# Recognizing an ASCH Domain: A Nanobody Interface, Mutation by Mutation

Target, an ASCH domain-containing protein from *Lachnellula*: MEHPEIIASLITNVILTIQESYMQQMIDGEKTYEFRKYRLPQTVERVWFYSTAPHSQIQYLYQIEPAVTRNEDDTKLPEDGLPSKEFNDFHRDWDLYDFAYKILSVYKLNEPVTLAALTQDH

Starting binder, a nanobody of 120 residues: QVQLQESGGGLVQAGGSLRLSCAASGRTFGIYDMAWFRQTPGKEREFVAAINWNGGRTLYADSVKGRLTISRGNAKNTVSLQMNVLKPDDTAVYYCAAALILPGIRRYYWGQGTQVTVSS

Predicted starting complex, target first:
């Protein structure tokens, strides 16, 4: 039986992949929203980013707010972050990316979670 | 790695109060969900209370709701358990835990425990 705190953590944290260039834009403060074609569950508070080979690790996590949508509200994002203007304008490169998640805090892990650590028992 | 040290345990009369504290070392304390567990001899370790990394969500076992309160001070790298209206059934070793739990990842870091004894 799973401990109750394990269940809460599994619904508030997700692992996603991201292109390294977009990750760097977030780290540099140039990208202030993450855009997806899907709605994350309302319980999700943090996104843990997995870098694929050759790094094969999680080194960064971000705190996020629940999605802002462009199809349900007449709310526009501030346009000083990338690519928020394109989201507001329904640019074709961002077709179907209707869900924007504000990035509140970025944390760098001192000790990344590596693929080897993920496969280790206990 | 995070290292945890509990304090504040002791002997207390039924109906009394006790405040447990857990000091954490490590620069990334603020990323961990924190919890208190307790254990009596011959039984499995029992969940008591949890608080998420930013303090915005708490969770309590049914047996302690309304009597125990978990809190955290991220600036001081501490987590606390305020224990009120203590009962003899609350007698146990109390463990502080830091949790890193994601799909496919379950990592706990445990303190050494502090004894709480509640007399009739």
């Amino acid at each position: 039986m799973e401990h109750p705190e394990i269940i809460a953590s599994l619904i508030t944290n997700v692992i996603l992949t991201i292109q390294e260039s977009y990750m760097q834009q977030m780290i540099d403060g140039e990208k202030t929203y993450e855009f997806r074609k899907y709605r994350l569950p309302q319980t999700v508070e943090r996104v843990w980013f997995y870098s694929t080979a050759p790094h094969s690790q999680i080194q960064y996590l971000y705190q996020i707010e629940p999605a802002v949508t462009r199809n349900e509200d007449d709310t526009k994002l501030p346009e000083d972050g990338l690519p928020s203007k394109e989201f507001n304008d329904f640019h074709r490169d961002w077709d179907l990316y209707d869900f924007a998640y504000k990035i509140l805090s970025v944390y760098k892990l001192n000790e990344p979670v590596t693929l080897a650590a993920l496969t280790q028992d206990h | 790695q995070v290292q945890l040290q509990e304090s504040g345990g002791g002997l207390v009369q039924a109906g009394g109060s006790l405040r447990l504290s857990c000091a954490a070392s490590g620069r990334t304390f603020g990323i961990y969900d924190m919890a208190w567990f307790r254990q009596t001899p011959g039984k499995e370790r029992e969940f008591v209370a949890a608080i998420n990394w930013n303090g915005g969500r708490t969770l309590y076992a049914d047996s302690v709701k309304g009597r125990l309160t978990i809190s955290r001070g991220n600036a001081k790298n501490t987590v606390s358990l305020q224990m009120n209206v203590l009962k003899p059934d609350d007698t146990a070793v109390y463990y502080c835990a830091a949790a890193l739990i994601l799909p496919g990842i379950r990592r706990y870091y445990w303190g050494q425990g502090t004894q709480v004894t509640v007399s009739s």

Both chains are numbered sequentially from their first residue, so the nanobody numbers follow no antibody scheme. Every structure and ranking described here was computed, not measured, so each effect on binding is a prediction.

## The site

The target surface combined a helical stretch near its start (Pro4, Glu5, Ile6, Ala8, Ser9, Leu10) with neighboring strands that carried Asn13, Ile15, Arg46, Trp48, Leu61 and Tyr107. A second helical patch, Ala117 and Leu118, lay at the edge, along with loop residues such as Glu45, Asn110 and Val113. It was largely greasy, with charged groups scattered through it.

In the starting model, the nanobody's CDR3 supplied much of the contact. Its Leu100 and Leu102 met target Trp48, Ile101 lay over the first helix, and Ile105 reached Val113 and Leu118. From CDR1, Asp33 hydrogen-bonded to target Ser9; from CDR2, Trp53 rested on target Arg46 and Gln63. This design was the first incumbent.

## Arginine 57 to phenylalanine, with tyrosine 108 to lysine

Arg57, in CDR2, made only marginal contact with target Thr12 and Glu45. Tyr108, in CDR3, hydrogen-bonded to target Glu5 and lay against Ile6. The variant exchanged a charged side chain for an aromatic one at 57 and did the reverse at 108.

It underperformed the incumbent in silico, and the incumbent stayed. The model gave no trustworthy placement for either new residue. Losing the tyrosine's aromatic ring beside Ile6 may have mattered, but the paired mutations cannot be separated.

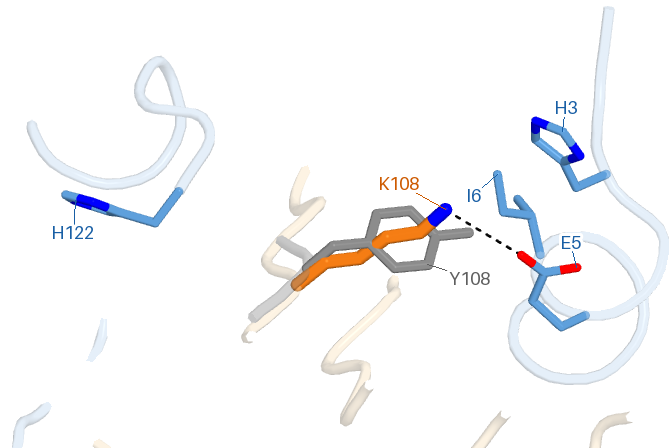
Tyrosine 108 to lysine near target Glu5 and Ile6, with the old side chain in gray, the new one in orange and target residues in blue. Here and below, any dashes link polar atoms that lie close in one sampled model; the text follows the consensus of the predictions, so the two can differ.

## Asparagine 54 to aspartate, with isoleucine 101 to glutamine

Asn54, in CDR2, had no steady contact with the target. Ile101, in CDR3, was buried against target Glu5, Ile6, Ser9 and Leu10. Here one mutation added a negative charge at the margin, and the other put a polar side chain at a greasy contact.

This variant also underperformed in silico and was set aside. Its new contacts could not be read with confidence. Glutamine's polarity probably suited Ile6 and Leu10 less well than isoleucine did, though the aspartate may have contributed.

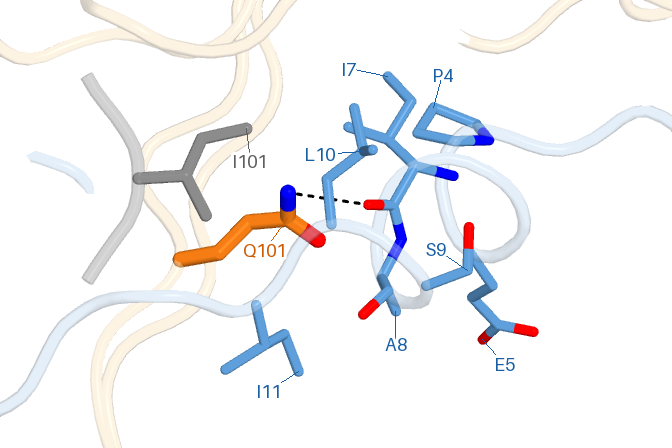
Isoleucine 101 to glutamine, facing target Glu5, Ser9 and Leu10.

## Isoleucine 101 to histidine, with arginine 107 to asparagine

The same Ile101 was replaced again, this time by a ring that is more polar than isoleucine. Arg107, further along CDR3, only grazed target Ala117, and its mutation to asparagine removed a positive charge.

In silico, the variant underperformed the incumbent, which was retained. Neither new side chain had a reliable modelled position. As with glutamine, added polarity at 101 is a plausible reason, but the change at 107 leaves the cause open.

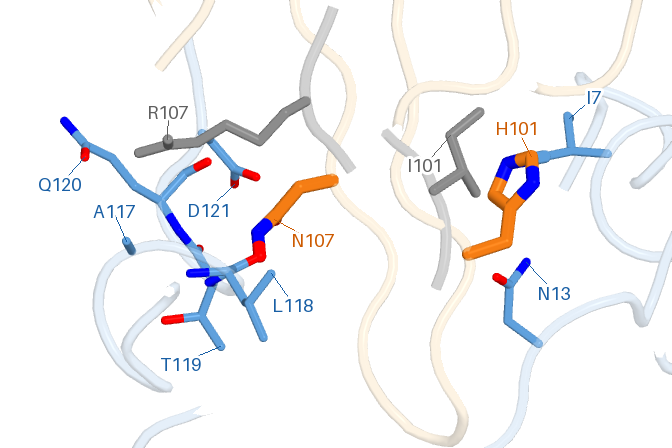
Isoleucine 101 to histidine and arginine 107 to asparagine, with target Asn13, Ala117 and Leu118 among the residues drawn.

## Leucine 59 to methionine, with leucine 100 to phenylalanine

Leu59, in CDR2, touched target Pro4, while Leu100, in CDR3, lay against target Trp48. Both replacements kept the positions hydrophobic: methionine is more flexible than leucine, and phenylalanine is larger and aromatic.

The incumbent held its place, because this variant underperformed it in silico. With no dependable pose, the contacts do not explain why. Greasiness was preserved, so size or shape is the likelier issue, at one position or both.

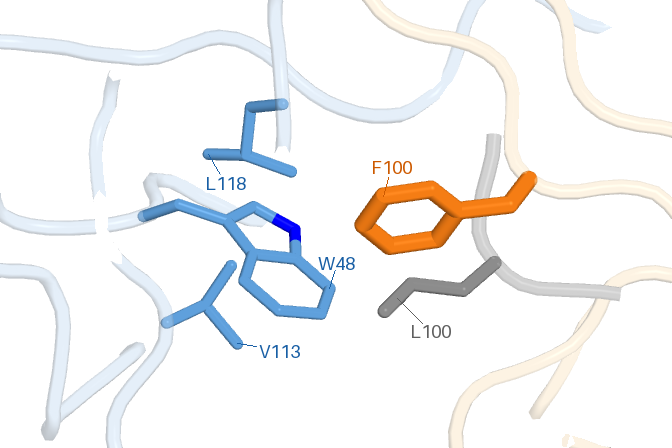
Leucine 100 to phenylalanine beside target Trp48, Val113 and Leu118.

## Arginine 27 to asparagine, with aspartate 33 to histidine

Both positions lie in CDR1. Arg27 brushed target Asn110, and Asp33 hydrogen-bonded to target Ser9. The mutations removed a positive charge from the first and a negative charge from the second.

The result again underperformed in silico, so the incumbent was unchanged. The model could not place either replacement convincingly. Histidine is bulkier than aspartate and lacks its negative charge, which may have suited the surroundings of Ser9 poorly; the share due to position 27 is unknown.

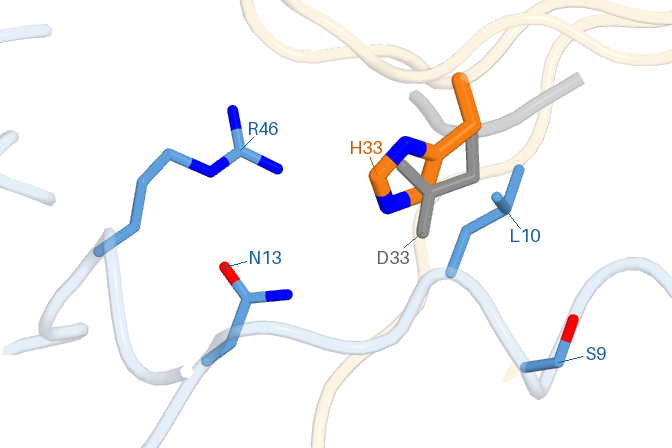
Aspartate 33 to histidine near target Ser9, Leu10, Asn13 and Arg46.

## Leucine 100 to isoleucine, with arginine 107 to isoleucine

Leu100 still rested on target Trp48, and Arg107 still had only its slight contact with Ala117. One mutation moved a branch point within a greasy side chain; the other replaced a long charged side chain with a compact hydrophobic one.

This variant outperformed the incumbent in silico. Both mutations were carried forward, making it the new incumbent. Ile100 kept the contact with Trp48, while Ile107 now lay against target Ala117 and His122.

The pose also shifted. The backbone of Ile101 bonded to target Asn13, that of Arg106 bonded to His122, and Pro103 reached Ile11. In exchange, the hydrogen bonds from Asp33 to Ser9 and from Tyr108 to Glu5 disappeared, as did Ile101's contact with Ser9. Extra hydrophobic contact at 107 may have helped, but the pair shares the credit.

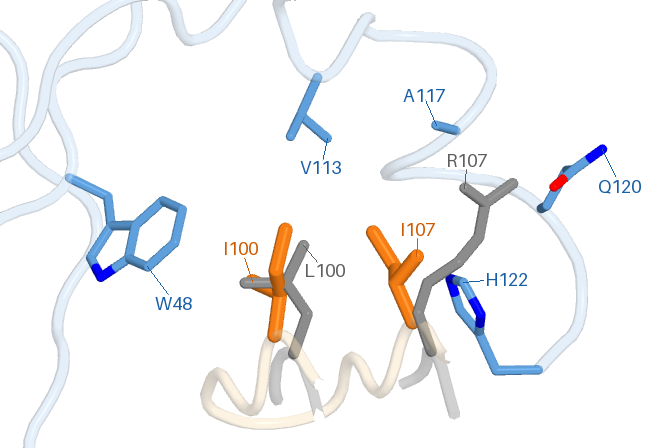
Leucine 100 to isoleucine and arginine 107 to isoleucine, near target Trp48, Ala117 and His122.

## Proline 103 to glycine, with isoleucine 107 to arginine

In the new incumbent, Pro103 touched target Ile11, and Ile107 covered Ala117 and His122. This variant removed the proline's side chain and returned arginine to 107.

It underperformed by a wide margin in silico, and the incumbent remained. Gly103 formed a backbone-to-backbone hydrogen bond with target Ile15, but Arg107 found no lasting partner. The pose moved: nanobody Arg27 gained a salt bridge with target Glu111, and Thr28 reached Val113 and Leu118. Meanwhile Ile31 lost its backbone bond to Arg46, Trp53 left Gln63, and Ile100 left Trp48. The loss of greasy contact probably outweighed the new polar links, with neither mutation singled out.

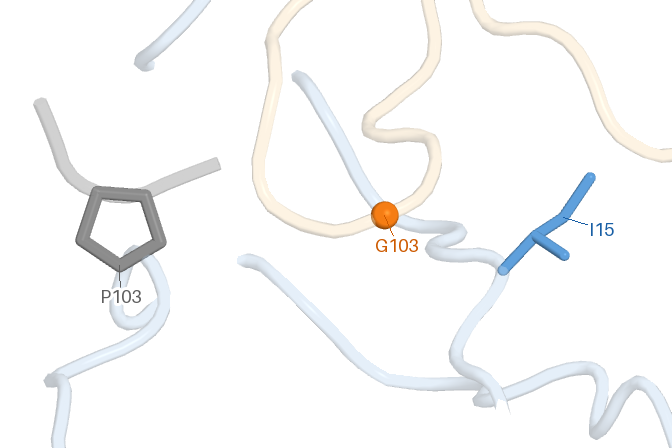
Proline 103 to glycine near target Ile15, with the old binder laid onto the new pose.

## Arginine 57 to histidine

After the earlier pose shift, Arg57's side chain hydrogen-bonded to the backbone of target Ser9 and lay against Thr12. Histidine is shorter and less strongly charged.

In silico, the variant performed on par with the incumbent, which was kept. His57 had no steady contact of its own. Elsewhere, Ile31 gained target Leu61 and Ile101 gained Ile6, while Pro103 lost Ile11. These gains may have offset the lost arginine contacts.

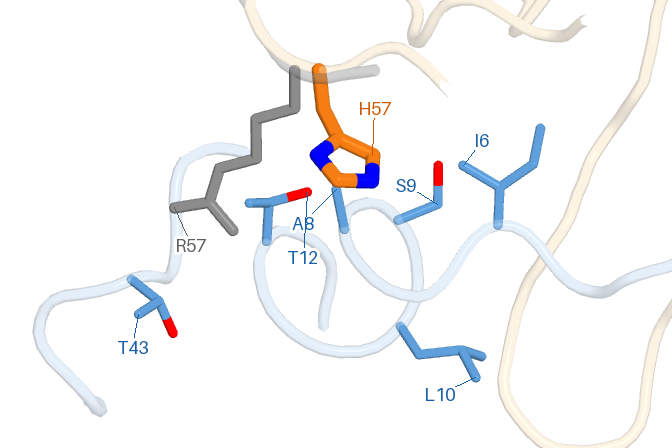
Arginine 57 to histidine near target Ser9, Leu10 and Thr12.

## Threonine 28 to asparagine

Thr28, in CDR1, made slight contact with target Lys108 and Asn110. Asparagine kept the position polar but brought an amide group.

This variant, too, was level with the incumbent in silico and was not carried forward. Asn28 used its side chain to hydrogen-bond to the backbone of target Lys108. Pro103's contact with Ile11 and Arg106's backbone bond to His122 were lost, so one new polar contact may simply have balanced losses elsewhere.

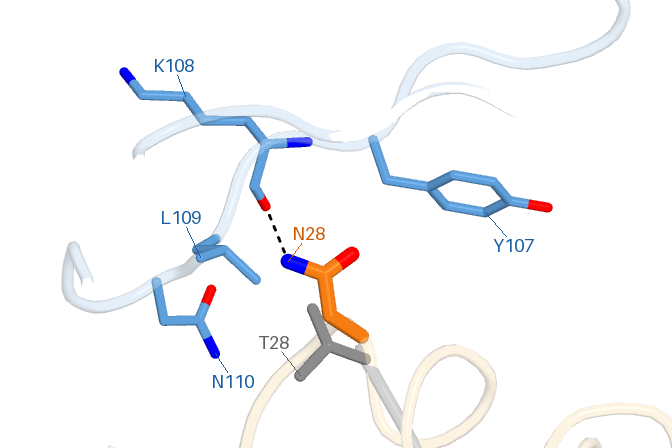
Threonine 28 to asparagine near target Tyr107, Lys108 and Asn110.

## Threonine 28 to leucine, with isoleucine 31 to aspartate

Thr28 kept its light contact with Lys108 and Asn110. Ile31, also in CDR1, bonded to target Arg46 through its backbone, and its side chain lay against Tyr107. The variant made 28 greasy and 31 negatively charged.

It fell far behind, underperforming the incumbent in silico by a large margin, and was dropped. No reliable pose was available. A charged aspartate is a poor substitute for isoleucine against Tyr107's ring, which may explain part of the drop; leucine 28 could also have contributed.

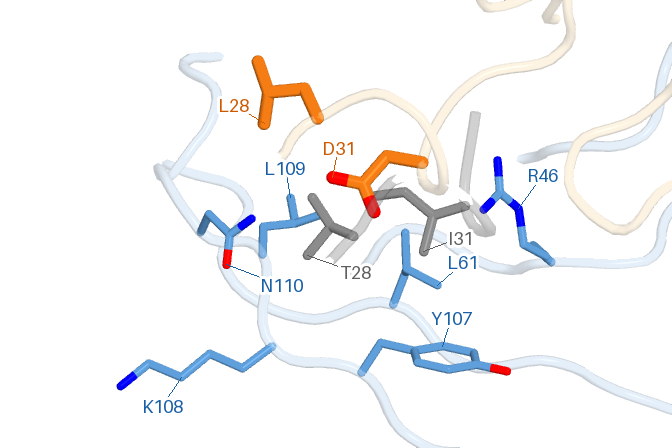
Threonine 28 to leucine and isoleucine 31 to aspartate, near target Arg46, Tyr107 and Lys108.

## Isoleucine 100 to leucine

This single mutation restored the original leucine at 100 while keeping Ile107. The incumbent's Ile100 lay against target Trp48.

The variant greatly underperformed in silico, leaving the incumbent in place. Leucine and isoleucine match in size and greasiness and differ in branching, so side-chain shape is the natural suspect. The model offered no trusted contacts to confirm it.

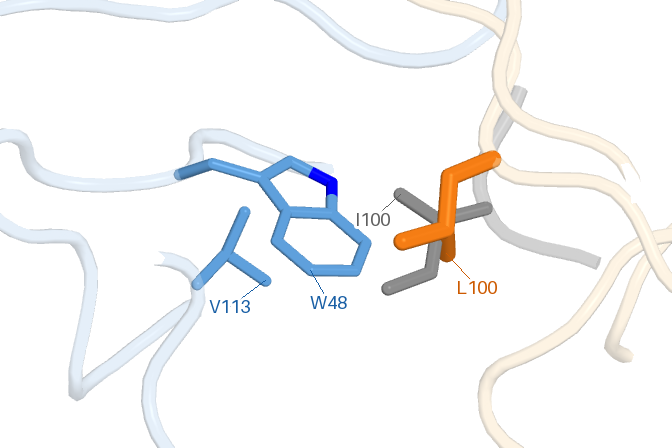
Isoleucine 100 to leucine beside target Trp48 and Val113.

## Isoleucine 105 to leucine, with tyrosine 108 to asparagine

Ile105, in CDR3, rested on target Leu118 and His122. Tyr108 now had only a passing contact with Ile7. The first mutation changed shape alone, while the second replaced an aromatic ring with a small polar side chain.

Computed performance dropped sharply: the variant underperformed by a wide margin in silico, and the incumbent stayed. The new residues' positions were uncertain. Loss of the tyrosine ring is one possible cause, but its contact had been slight, and the leucine cannot be excluded.

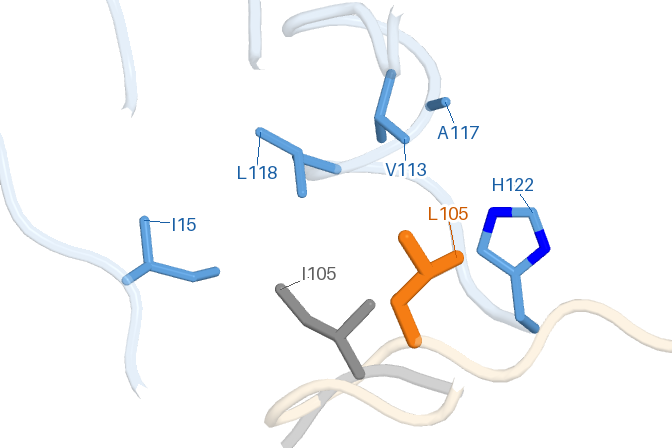
Isoleucine 105 to leucine near target Val113, Leu118 and His122.

## Aspartate 33 to glycine, with leucine 102 to glutamate

Asp33 made weak contact with target Leu10, Asn13 and Arg46. Leu102, in CDR3, sat against Asn13, Ile15 and Trp48. One mutation erased a charged side chain, and the other introduced a charge at a hydrophobic contact.

In silico, this variant underperformed the incumbent by a large margin and was rejected. It had no dependable pose. Glutamate's charge was probably ill-suited to Ile15 and Trp48, though the glycine may have added to the loss.

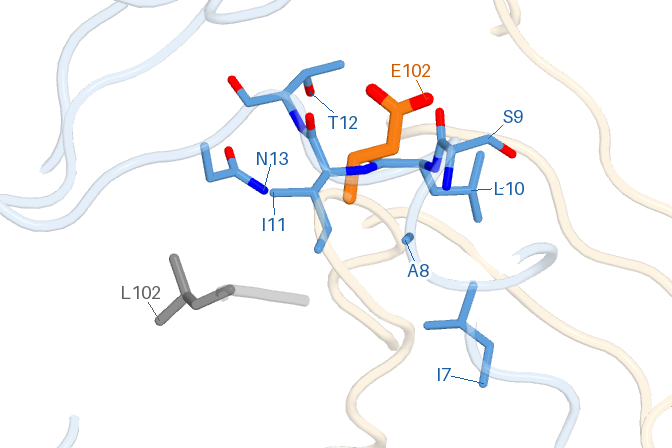
Leucine 102 to glutamate, with the variant laid onto the earlier design's pose and target Ser9, Leu10 and Asn13 among the residues drawn.

## Leucine 59 to phenylalanine

Leu59 lay against target Ile6 in the incumbent's pose. Phenylalanine kept the position greasy while adding size and an aromatic ring.

The variant outperformed the incumbent in silico and replaced it, so Phe59 was carried forward with Ile100 and Ile107. Phe59 spread over target Pro4, Glu5 and Ala8. As the pose adjusted, Ile31 gained Leu61 and Leu109, and Asp33 regained its hydrogen bond to Ser9. Trp53's hydrogen bond to Glu45, Ile101's backbone bond to Asn13 and Pro103's contact with Ile11 were lost. The larger ring's broader cover of the first helix is a reasonable explanation.

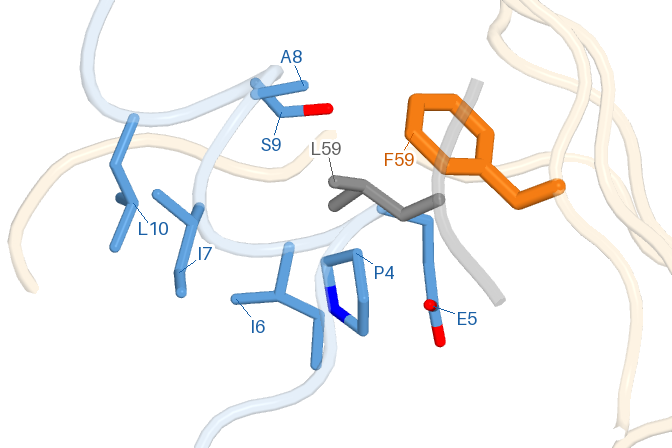
Leucine 59 to phenylalanine over target Pro4, Glu5, Ile6 and Ala8.

## Isoleucine 100 to glutamate, with isoleucine 107 to asparagine

Ile100 remained against target Trp48, and Ile107 now contacted Val113. Both hydrophobic side chains gave way to polar ones, the first of them negatively charged.

The variant underperformed by a wide margin in silico, and the incumbent was retained. Neither replacement could be placed with confidence. Polar groups probably suited Trp48 and Val113 poorly, but this pair does not show which mutation did more harm.

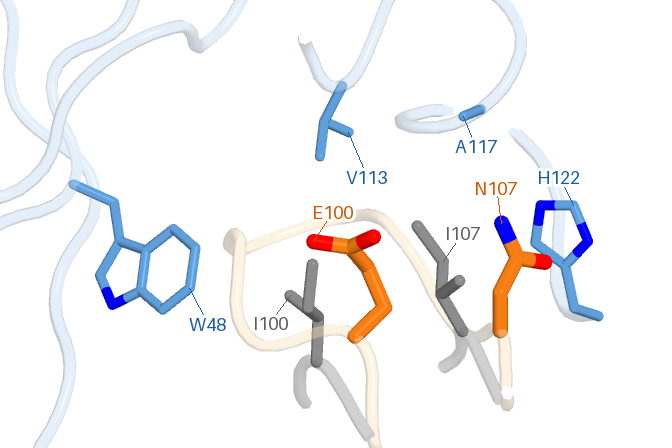
Isoleucine 100 to glutamate and isoleucine 107 to asparagine, with the variant laid onto the earlier design's pose near target Trp48 and Val113.

## Leucine 102 to tryptophan

Leu102 still contacted target Asn13, Ile15 and Trp48. Tryptophan offered a much larger aromatic surface at the same place.

It underperformed the incumbent in silico and was not adopted. Yet Trp102 kept all three contacts and added Val14, Ile58 and Leu118. Trp53 regained its bond to Glu45, and Ile101's backbone again reached Asn13. Against that, Asp33 lost its hydrogen bond to Ser9, Ile31 lost Leu109, and framework Phe47 moved from Glu5 to Ile6. The contacts alone do not account for the result; the bulk may have forced an unfavorable shift.

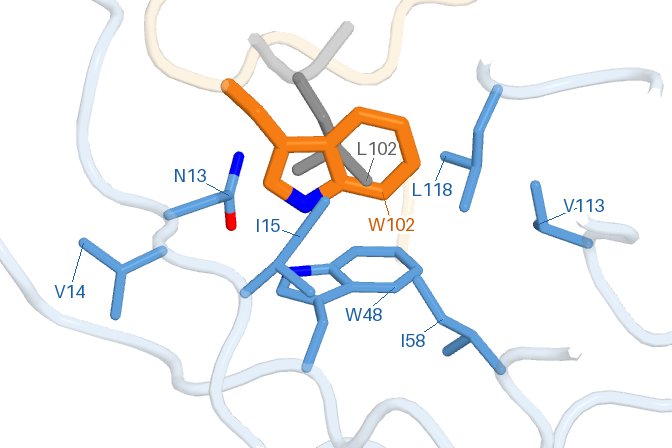
Leucine 102 to tryptophan among target Asn13, Ile15, Trp48 and Ile58.

## Isoleucine 100 to glutamate

Here the glutamate at 100 appeared alone, with Ile107 intact. The residue it replaced still lay against target Trp48.

The variant underperformed in silico by a wide margin, and the incumbent stood. No trustworthy pose emerged, but the single mutation showed that glutamate 100 was enough for a large predicted loss. A negative charge in place of a greasy side chain beside Trp48 is the likely reason.

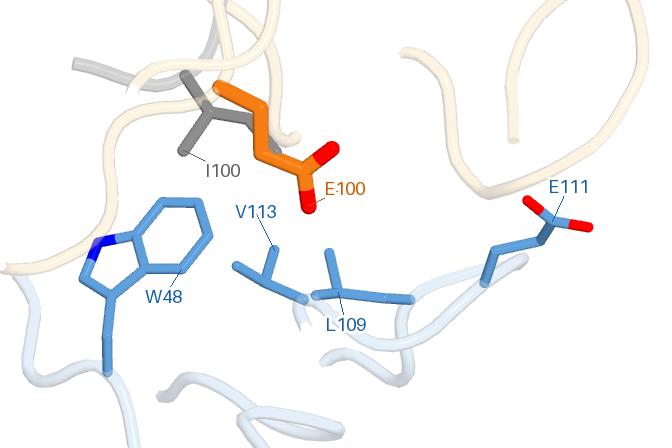
Isoleucine 100 to glutamate, with the variant laid onto the earlier design's pose near target Trp48, Glu111 and Val113.

## The resulting design

The best design overall carried three mutations: leucine 59 to phenylalanine, leucine 100 to isoleucine and arginine 107 to isoleucine. It outperformed the starting nanobody by a wide margin in silico, with moderate confidence in its modelled interface.

Final nanobody: QVQLQESGGGLVQAGGSLRLSCAASGRTFGIYDMAWFRQTPGKEREFVAAINWNGGRTFYADSVKGRLTISRGNAKNTVSLQMNVLKPDDTAVYYCAAAIILPGIRIYYWGQGTQVTVSS

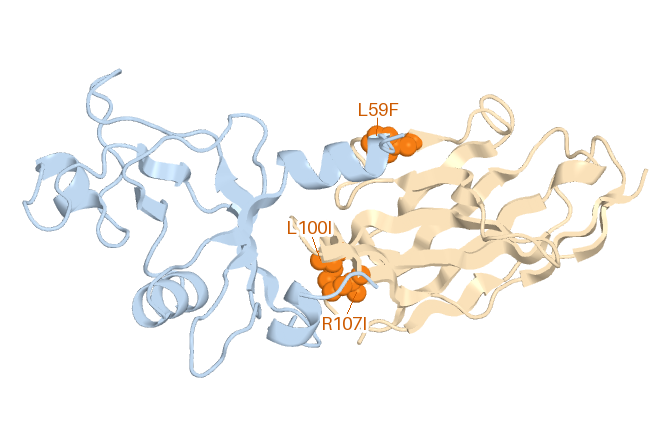
The whole modelled complex, with the target in pale blue, the nanobody in pale orange and the side chains that differ from the start as orange spheres.

## What this target wants from a binder

The predictions favor a hydrophobic CDR3 core. Position 100, beside target Trp48, carried the clearest lesson: isoleucine was preferred, and leucine or glutamate alone brought a large predicted loss. At 102, leucine was favored over the bulkier tryptophan, and glutamate fared badly in a pair. At 101, facing Ile6 and Leu10, isoleucine is the safer choice, since both polar replacements lost, although each had a partner mutation.

Position 107 appears to favor isoleucine near Val113 and Ala117, but it was never tested alone. Ile105 and Tyr108 are best kept for now, with their separate roles unresolved.

On the first helix, position 59 favored a broad aromatic side chain: phenylalanine alone improved on leucine. In CDR1, the predictions favor keeping Ile31 near Tyr107 and Asp33 near Ser9, again with the doubt that paired mutations leave. Positions 28 and 57 were more forgiving, as asparagine and histidine respectively changed little.

Above all, the predictions advise against placing charge beside Trp48, and against assuming that more contact is better. Fit mattered as well as greasiness.